# Varying a minibinder against the copper chaperone PCu(A)C

The target is the copper chaperone PCu(A)C from Chitinibacteraceae.

Target sequence: MLKKCFISAALLCLSVLSFAHEYTVGELQIKHPWARASASGASNAGAFMVINSASDDQLVQVSGEIANKVEIHEMKMVDGVMKMRQISALPLAAGSETKLAPGTYHIMLMGLKQPLKEGEKFPLTLTFAKAGVVTVQVKIEAMTYQASSTAHAAH

Starting binder sequence: QKFRKLSPKEQELKAGALMMLLWALGIADPDDEVPFAEETLQIDSESFKAFVEALKEIRKMGLSKKEALKAILEALKEIREAAAQ

Co-folded model of the target and the binder:
Amino acid sequence: MLKKCFISAALLCLSVLSFAHEYTVGELQIKHPWARASASGASNAGAFMVINSASDDQLVQVSGEIANKVEIHEMKMVDGVMKMRQISALPLAAGSETKLAPGTYHIMLMGLKQPLKEGEKFPLTLTFAKAGVVTVQVKIEAMTYQASSTAHAAH
Amino acid sequence: QKFRKLSPKEQELKAGALMMLLWALGIADPDDEVPFAEETLQIDSESFKAFVEALKEIRKMGLSKKEALKAILEALKEIREAAAQ
């Protein structure tokens, strides 16, 4: 009885420690930077995150050594074909949450210098027009990973 | 249950997610055009895991890009049909 209670409490404490991936720069909060694990030989990947801003701002540049090119992209379906395009800046509306997620906006990693290995992290440097510059660690999740915001369609 | 018609936005999100999986596995590149039929976009969370495993197996086969795409679309169809029972 008592040992089962300790095990449950220990698991709860571990869950709390797992949540510490948030970055603050100026009036911005950047939450849960992640990427999906990639196979050996894959050249391209996306990185994702959630950005909350108290005031209007823009994400104007992303850089990192993980890939030859790092760009901000938008995905859009045009006549039944998935298209993507680079955008020069991602608007961050005051008091709003902006999600970079599969099928919306993402950070495009082109020409990966190494495979993205589950459980590892890599840095990306984000430049905001007003808030300035921050470097975040992107967590590489399992290839089957699904962020909670995409789960609604499952039912 | 029977799938329902996806909105244009829902189709966009699901096609984008599937496309990015194909990138992660090195099966497709950003400039490839992959035609996703609406029916193939309707997979649930458990079927998504099965699809990822099918993609890993398809990748091991060393197929041409055209043959791999064909196998992927067939795998999606089979997984969706199994889930619909």

All structures and shifts in binding described here are computed predictions, not measurements.

## Step 1: K14->L/L21->D

Both changes lie in the binder's first helix, where K14 has no steady target contact and L21 only grazes target R36 and M143. Computed binding goes down, and the starting design remains the running best. The variant cannot be placed reliably on the target, so neither change can be singled out.

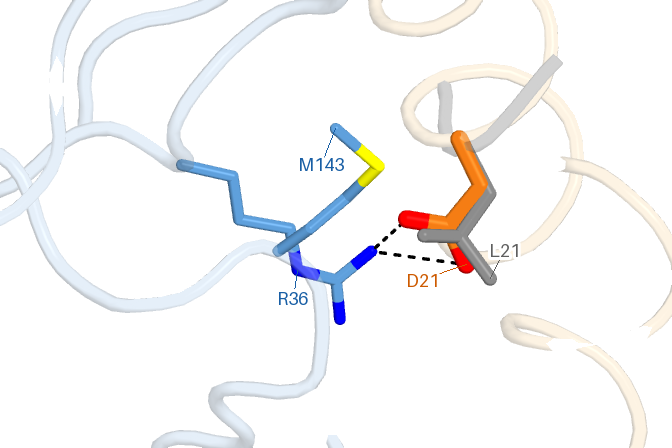
Binder L21->D near target R36 and M143, with the old side chain gray, the new one orange and target residues blue. Here and below, any dashes link polar atoms that lie close in one sampled model; only those that persist from model to model count as bonds in the text.

## Step 2: G16->I

Binder G16, in helix 1, lightly brushes target M75, M82 and G103. With isoleucine here, computed binding goes down sharply, and glycine stays. No dependable model of the complex emerges, but a branched side chain may not fit where the helix runs so close to the target.

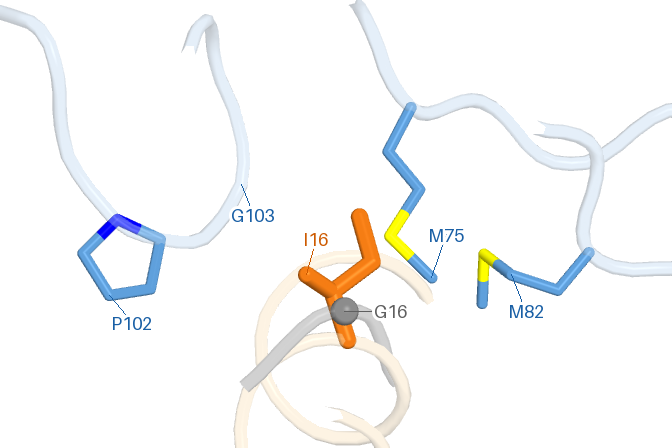
Binder G16->I with target M75, M82, P102 and G103.

## Step 3: A15->L/F48->Q

Binder A15 in helix 1 rests on target M77, while binder F48 in helix 2 lies against target T144 and Q146. The pair sends computed binding down and is dropped. The bound arrangement is uncertain; crowding by leucine or loss of the aromatic ring could be responsible.

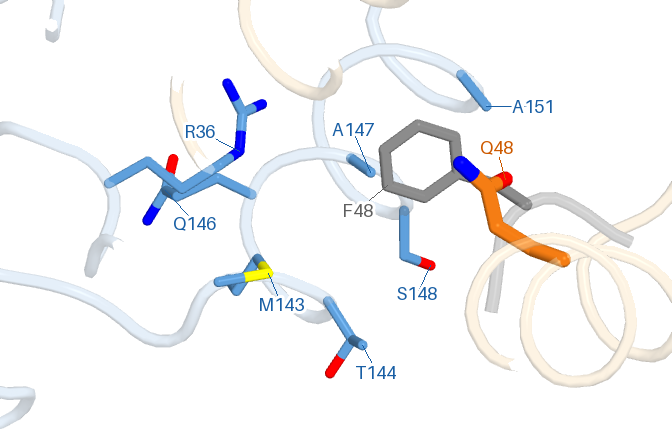
Binder F48->Q with target M143, T144 and Q146.

## Step 4: A17->E

In helix 1, binder A17 scarcely reaches target P102 and G103. Computed binding goes up, and E17 enters the running best. The glutamate packs against target P102 and forms a salt bridge with target R36. Closer contact or a better-suited polar surface may help, though this comparison does not show that the charge is needed.

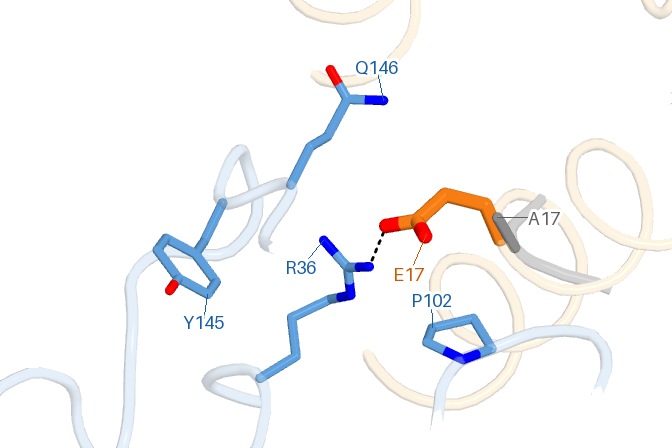
Binder A17->E with target R36 and P102.

## Step 5: E12->Y

Binder E12, in helix 1, lies against target K76 and M77 and hydrogen-bonds to the M77 backbone. Tyrosine takes computed binding down and is not kept. It retains only the packing on M77, while binder E17 trades its salt bridge for contact with target Q146. The ring probably suits this exposed backbone less well than a slender polar side chain does.

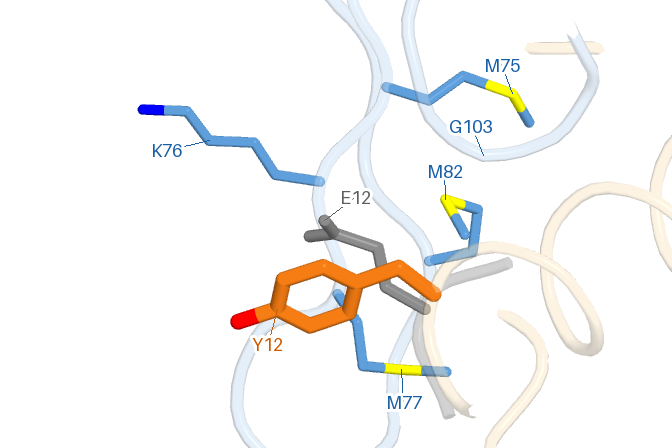
Binder E12->Y with target K76 and M77.

## Step 6: W23->I

Binder W23, in helix 1, covers the target's strand residues M84, H106 and M108. Computed binding goes up, so I23 is carried forward. It contacts target N44 and M84, while binder M19 now reaches target M84 and binder M20 reaches target M108. The smaller side chain seems to let its neighbors settle onto these methionines.

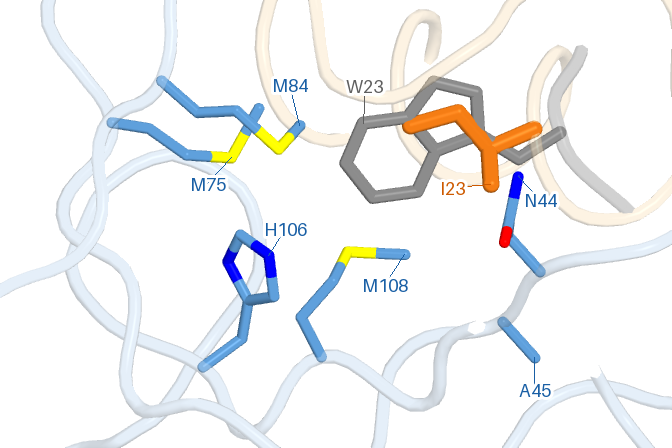
Binder W23->I with target N44, M84, H106 and M108.

## Step 7: E12->W/E17->W

Binder E12 contacts target K76 and M77, and binder E17 contacts target R36 and P102. With both replaced, computed binding goes down, and the glutamates stay. Binder W12 hydrogen-bonds to the target backbone at G103 instead of M77, and binder W17 lies on target R36, P102 and Q146 without a salt bridge. Binder L13 and F48 lose contacts, suggesting that the added bulk disturbs the surrounding fit.

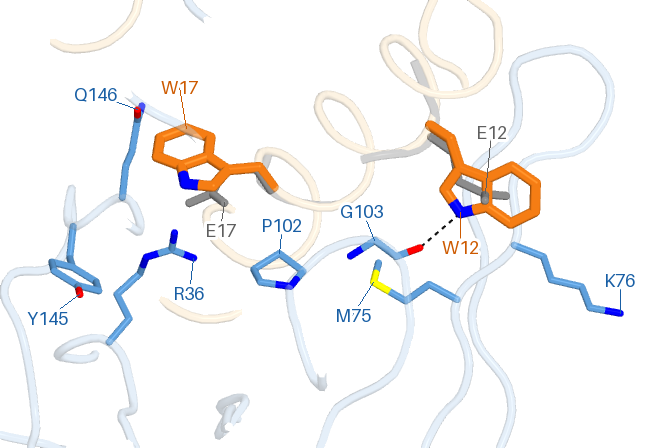
Binder E12->W/E17->W with target R36, K76, P102, G103 and Q146.

## Step 8: G16->Y

Binder G16 sits just within reach of target M75, M82, P102 and G103. Computed binding goes down, leaving the running best as it is. Tyrosine packs against those residues and target T104 and H106, hydrogen-bonding to the latter, yet binder E12, L13 and M19 lose contacts. The ring may wedge the helix out of position.

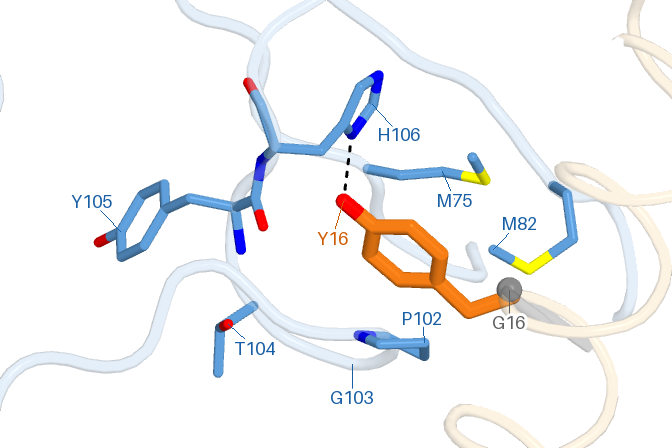
Binder G16->Y with target M75, M82, T104 and H106.

## Step 9: I23->W/P30->A

Binder I23 touches target N44 and M84, and P30, in the following binder loop, touches target N44 and M108. Computed binding goes far down, and neither change is kept. Tryptophan returns to target M84, H106 and M108, the contacts that binder M19 and M20 gain in step 6 disappear, and alanine hardly reaches the target. Step 6 already argues against tryptophan; losing proline may add to the cost.

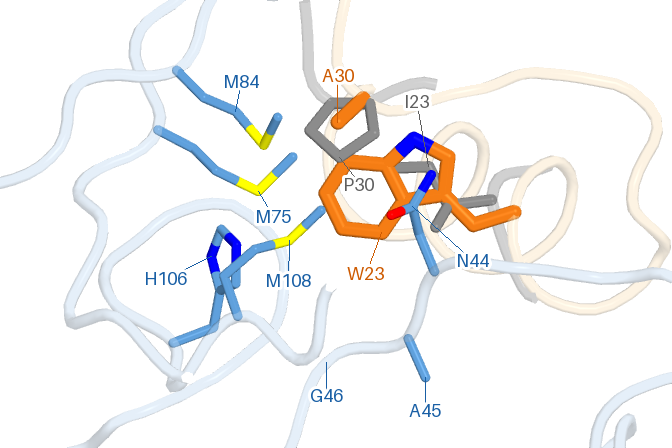
Binder I23->W/P30->A with target N44, M84, H106 and M108.

## Step 10: L21->E

Binder L21 makes only glancing contact with target R36 and M143. Computed binding holds about level, and leucine remains. Glutamate packs against both and forms a salt bridge with R36, while binder M20 loses target M108. Since that arginine already pairs with binder E17, another acid may add little.

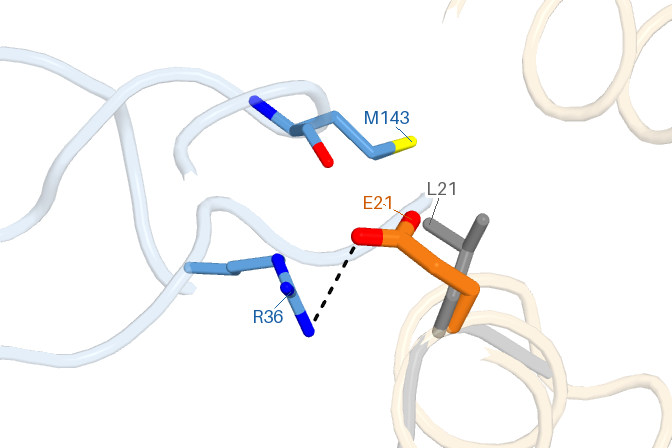
Binder L21->E with target R36 and M143.

## Step 11: E17->P

Binder E17 pairs with target R36 and leans on target P102. Proline leaves computed binding essentially unchanged and is not adopted. It keeps the P102 contact but gives up the salt bridge, which suggests that the charge pair is dispensable.

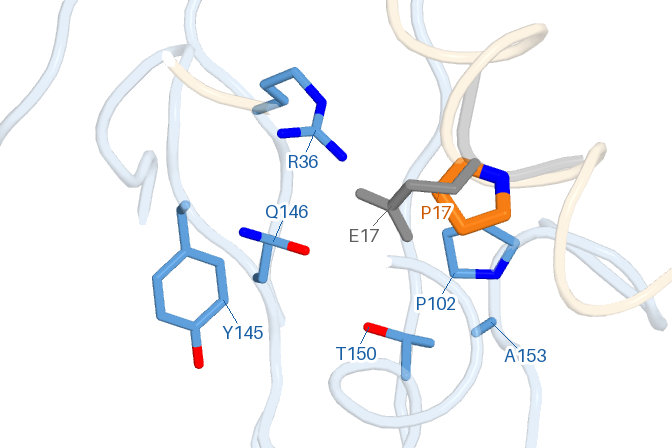
Binder E17->P with target R36 and P102.

## Step 12: E12->Q/L25->F

Binder E12 packs against target K76 and M77 and bonds to the M77 backbone; binder L25, late in helix 1, touches target M143. Together the changes push computed binding up, and both join the running best. Glutamine keeps the old contacts and adds hydrogen bonds to the target backbone at M75 and G103, while phenylalanine stays on M143. An amide can donate hydrogen bonds to backbone carbonyls, which a carboxylate cannot. That may explain the gain, although the larger ring could also contribute.

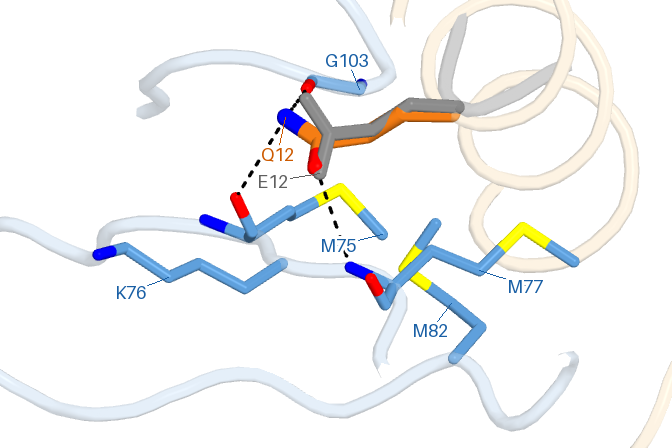
Binder E12->Q with target M75, M77 and G103.

## Step 13: M20->F/F36->L

Binder M20, in helix 1, nestles among target F48, M75, P102 and H106. Binder loop residue F36 rests on target M82 and shares a backbone hydrogen bond with target G80. Computed binding goes down, so both original residues stay. The new phenylalanine also reaches target G46 and M108, but binder M19 and I23 lose target M84. Leucine keeps the backbone bond and loses M82. Either a rigid ring in the pocket or thinner loop packing could be the cause.

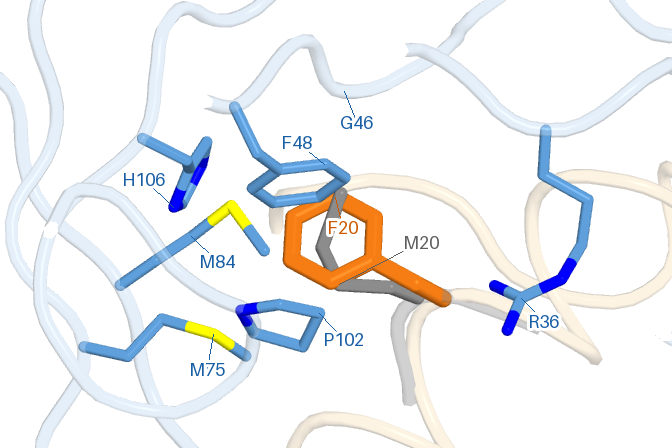
Binder M20->F with target G46, F48, M75, P102 and H106.

## Step 14: A24->I/I72->A

Binder A24, in helix 1, touches target R36 and forms a backbone hydrogen bond with target A39. Binder I72, in helix 3, has no steady target contact. Computed binding goes up, making this the running best. Binder I24 keeps alanine's contacts and adds target S38, A45 and M143. Because binder A72 also makes no steady contact, better filling at position 24 is the likelier explanation, though it is not tested alone.

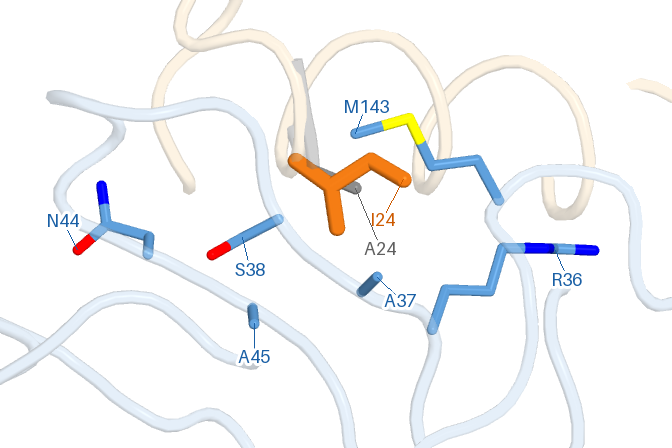
Binder A24->I with target R36, S38, A45 and M143.

## Step 15: Q11->R

Binder Q11, early in helix 1, just skims target M77. There is no real shift in computed binding, and glutamine is retained. Arginine makes the same faint contact, so this position is probably too peripheral to matter much.

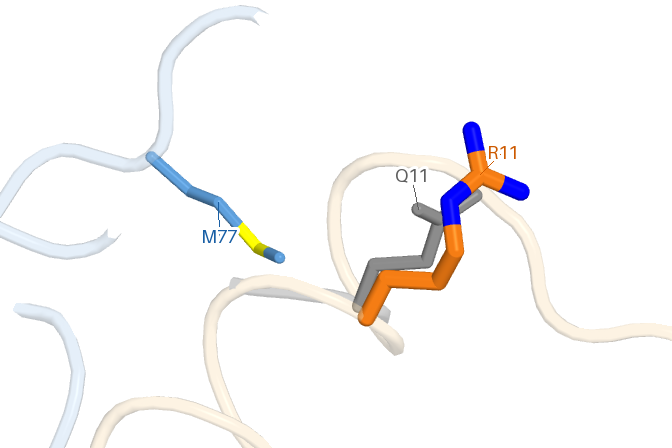
Binder Q11->R with target M77.

## Step 16: I23->L

In the running best, binder I23 lies against target N44, M84 and M108. Computed binding stays about the same, and I23 remains. Leucine packs only against M108, while binder D29 gains a hydrogen bond to target N44. Either medium-sized aliphatic side chain appears acceptable.

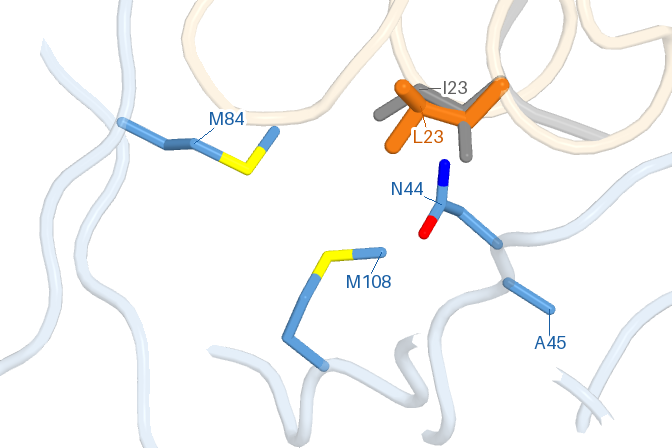
Binder I23->L with target N44, M84 and M108.

## Step 17: Q12->E/I23->W

Binder Q12 bonds to the target backbone at M75, M77 and G103, and binder I23 contacts target N44, M84 and M108. Restoring the starting residues brings computed binding down, and the variant is set aside. Of those bonds, glutamate keeps only that to M77. Tryptophan reaches target A45 and M110, but binder I24 loses its backbone bond and its packing on target A45 and M143. Lost hydrogen bonds and crowding plausibly both contribute.

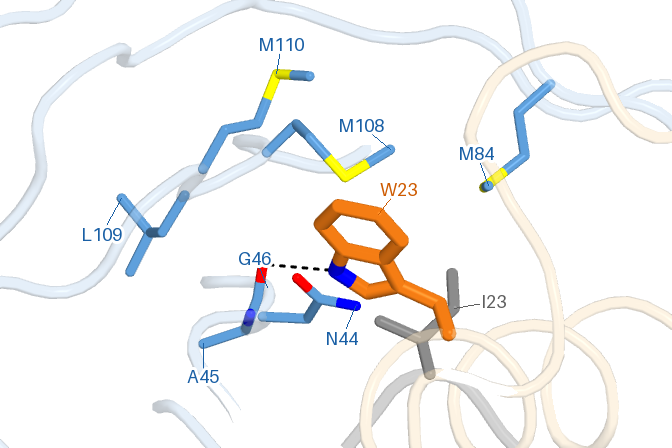
Binder I23->W with target N44, A45, M108 and M110.

## Step 18: E17->S/I43->W

Binder E17 contacts target R36 and P102, whereas binder loop residue I43 has no steady partner on the target. Computed binding barely moves, and the running best stands. Serine only brushes R36 and P102, and tryptophan only grazes target Q146. Unless the changes offset each other, the salt bridge again looks optional, and the contacts do not fully explain the gain in step 4.

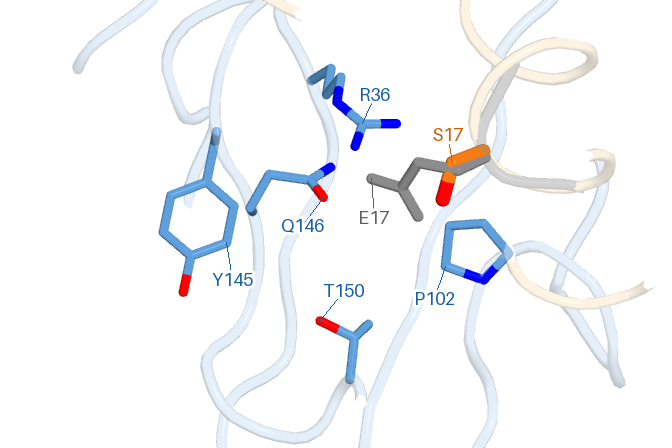
Binder E17->S with target R36 and P102.

## Step 19: G16->Y

Binder G16, now in a helix carrying Q12, I24 and F25, still lightly touches target M75, M82, P102 and G103. Computed binding goes down, and glycine is kept. Tyrosine packs broadly and hydrogen-bonds to target Y105 and H106. However, binder Q12 loses its bond to target M75, and binder M19 loses target M82 and M84. As in step 8, the ring seems to gain contacts at its neighbors' expense.

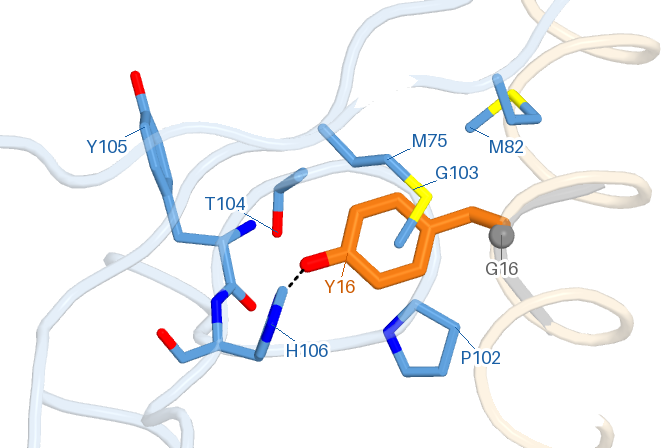
Binder G16->Y with target M75, M82, Y105 and H106.

## The overall best design

The best design comes from step 14 and carries E12->Q/A17->E/W23->I/A24->I/L25->F/I72->A. Its computed binding is far above that of the start, and its interface is predicted with confidence.

Final binder sequence: QKFRKLSPKEQQLKAGELMMLLIIFGIADPDDEVPFAEETLQIDSESFKAFVEALKEIRKMGLSKKEALKAALEALKEIREAAAQ

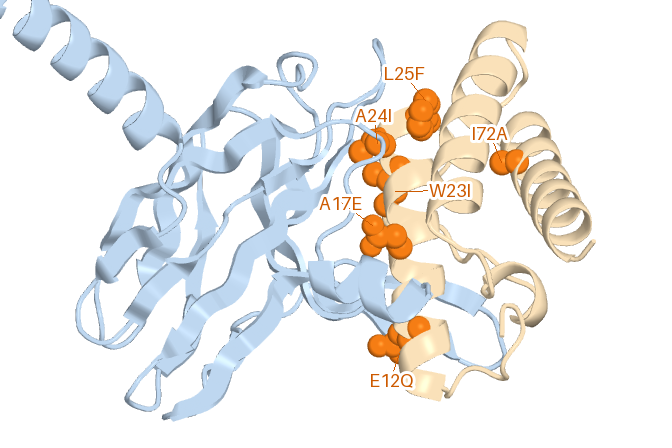
The whole final complex, with the target pale blue, the binder pale orange and side chains that differ from the start as orange spheres.

## What this target wants from a binder

The predictions favor a helix that lies closely along the target's methionine-rich strands. On the binder, that means glycine at 16, flexible methionines at 19 and 20, and isoleucine or leucine at 23. They also favor a design with binder Q12 bonding to the target backbone and hydrophobic I24 and F25 near target A39 and M143, although these preferences rest on paired changes. Glutamate outperforms alanine at binder position 17, but its salt bridge appears optional.

Beyond helix 1, the modelled interface uses binder P30 against target N44, M108 and M110, and backbone bonds from binder V34 and F36 to target M82 and G80. In helix 2, binder F48, K49 and V52 cover the target loop around T144, and binder R59 bonds to the backbone of target S40.

The predictions argue against bulk at binder position 16, aromatic rings at 12 and tryptophan at 23. Paired changes also counsel caution over enlarging binder A15 or M20, or trimming binder P30, F36 or F48. Extra contacts made by one large side chain often fail to raise computed binding when its neighbors lose theirs.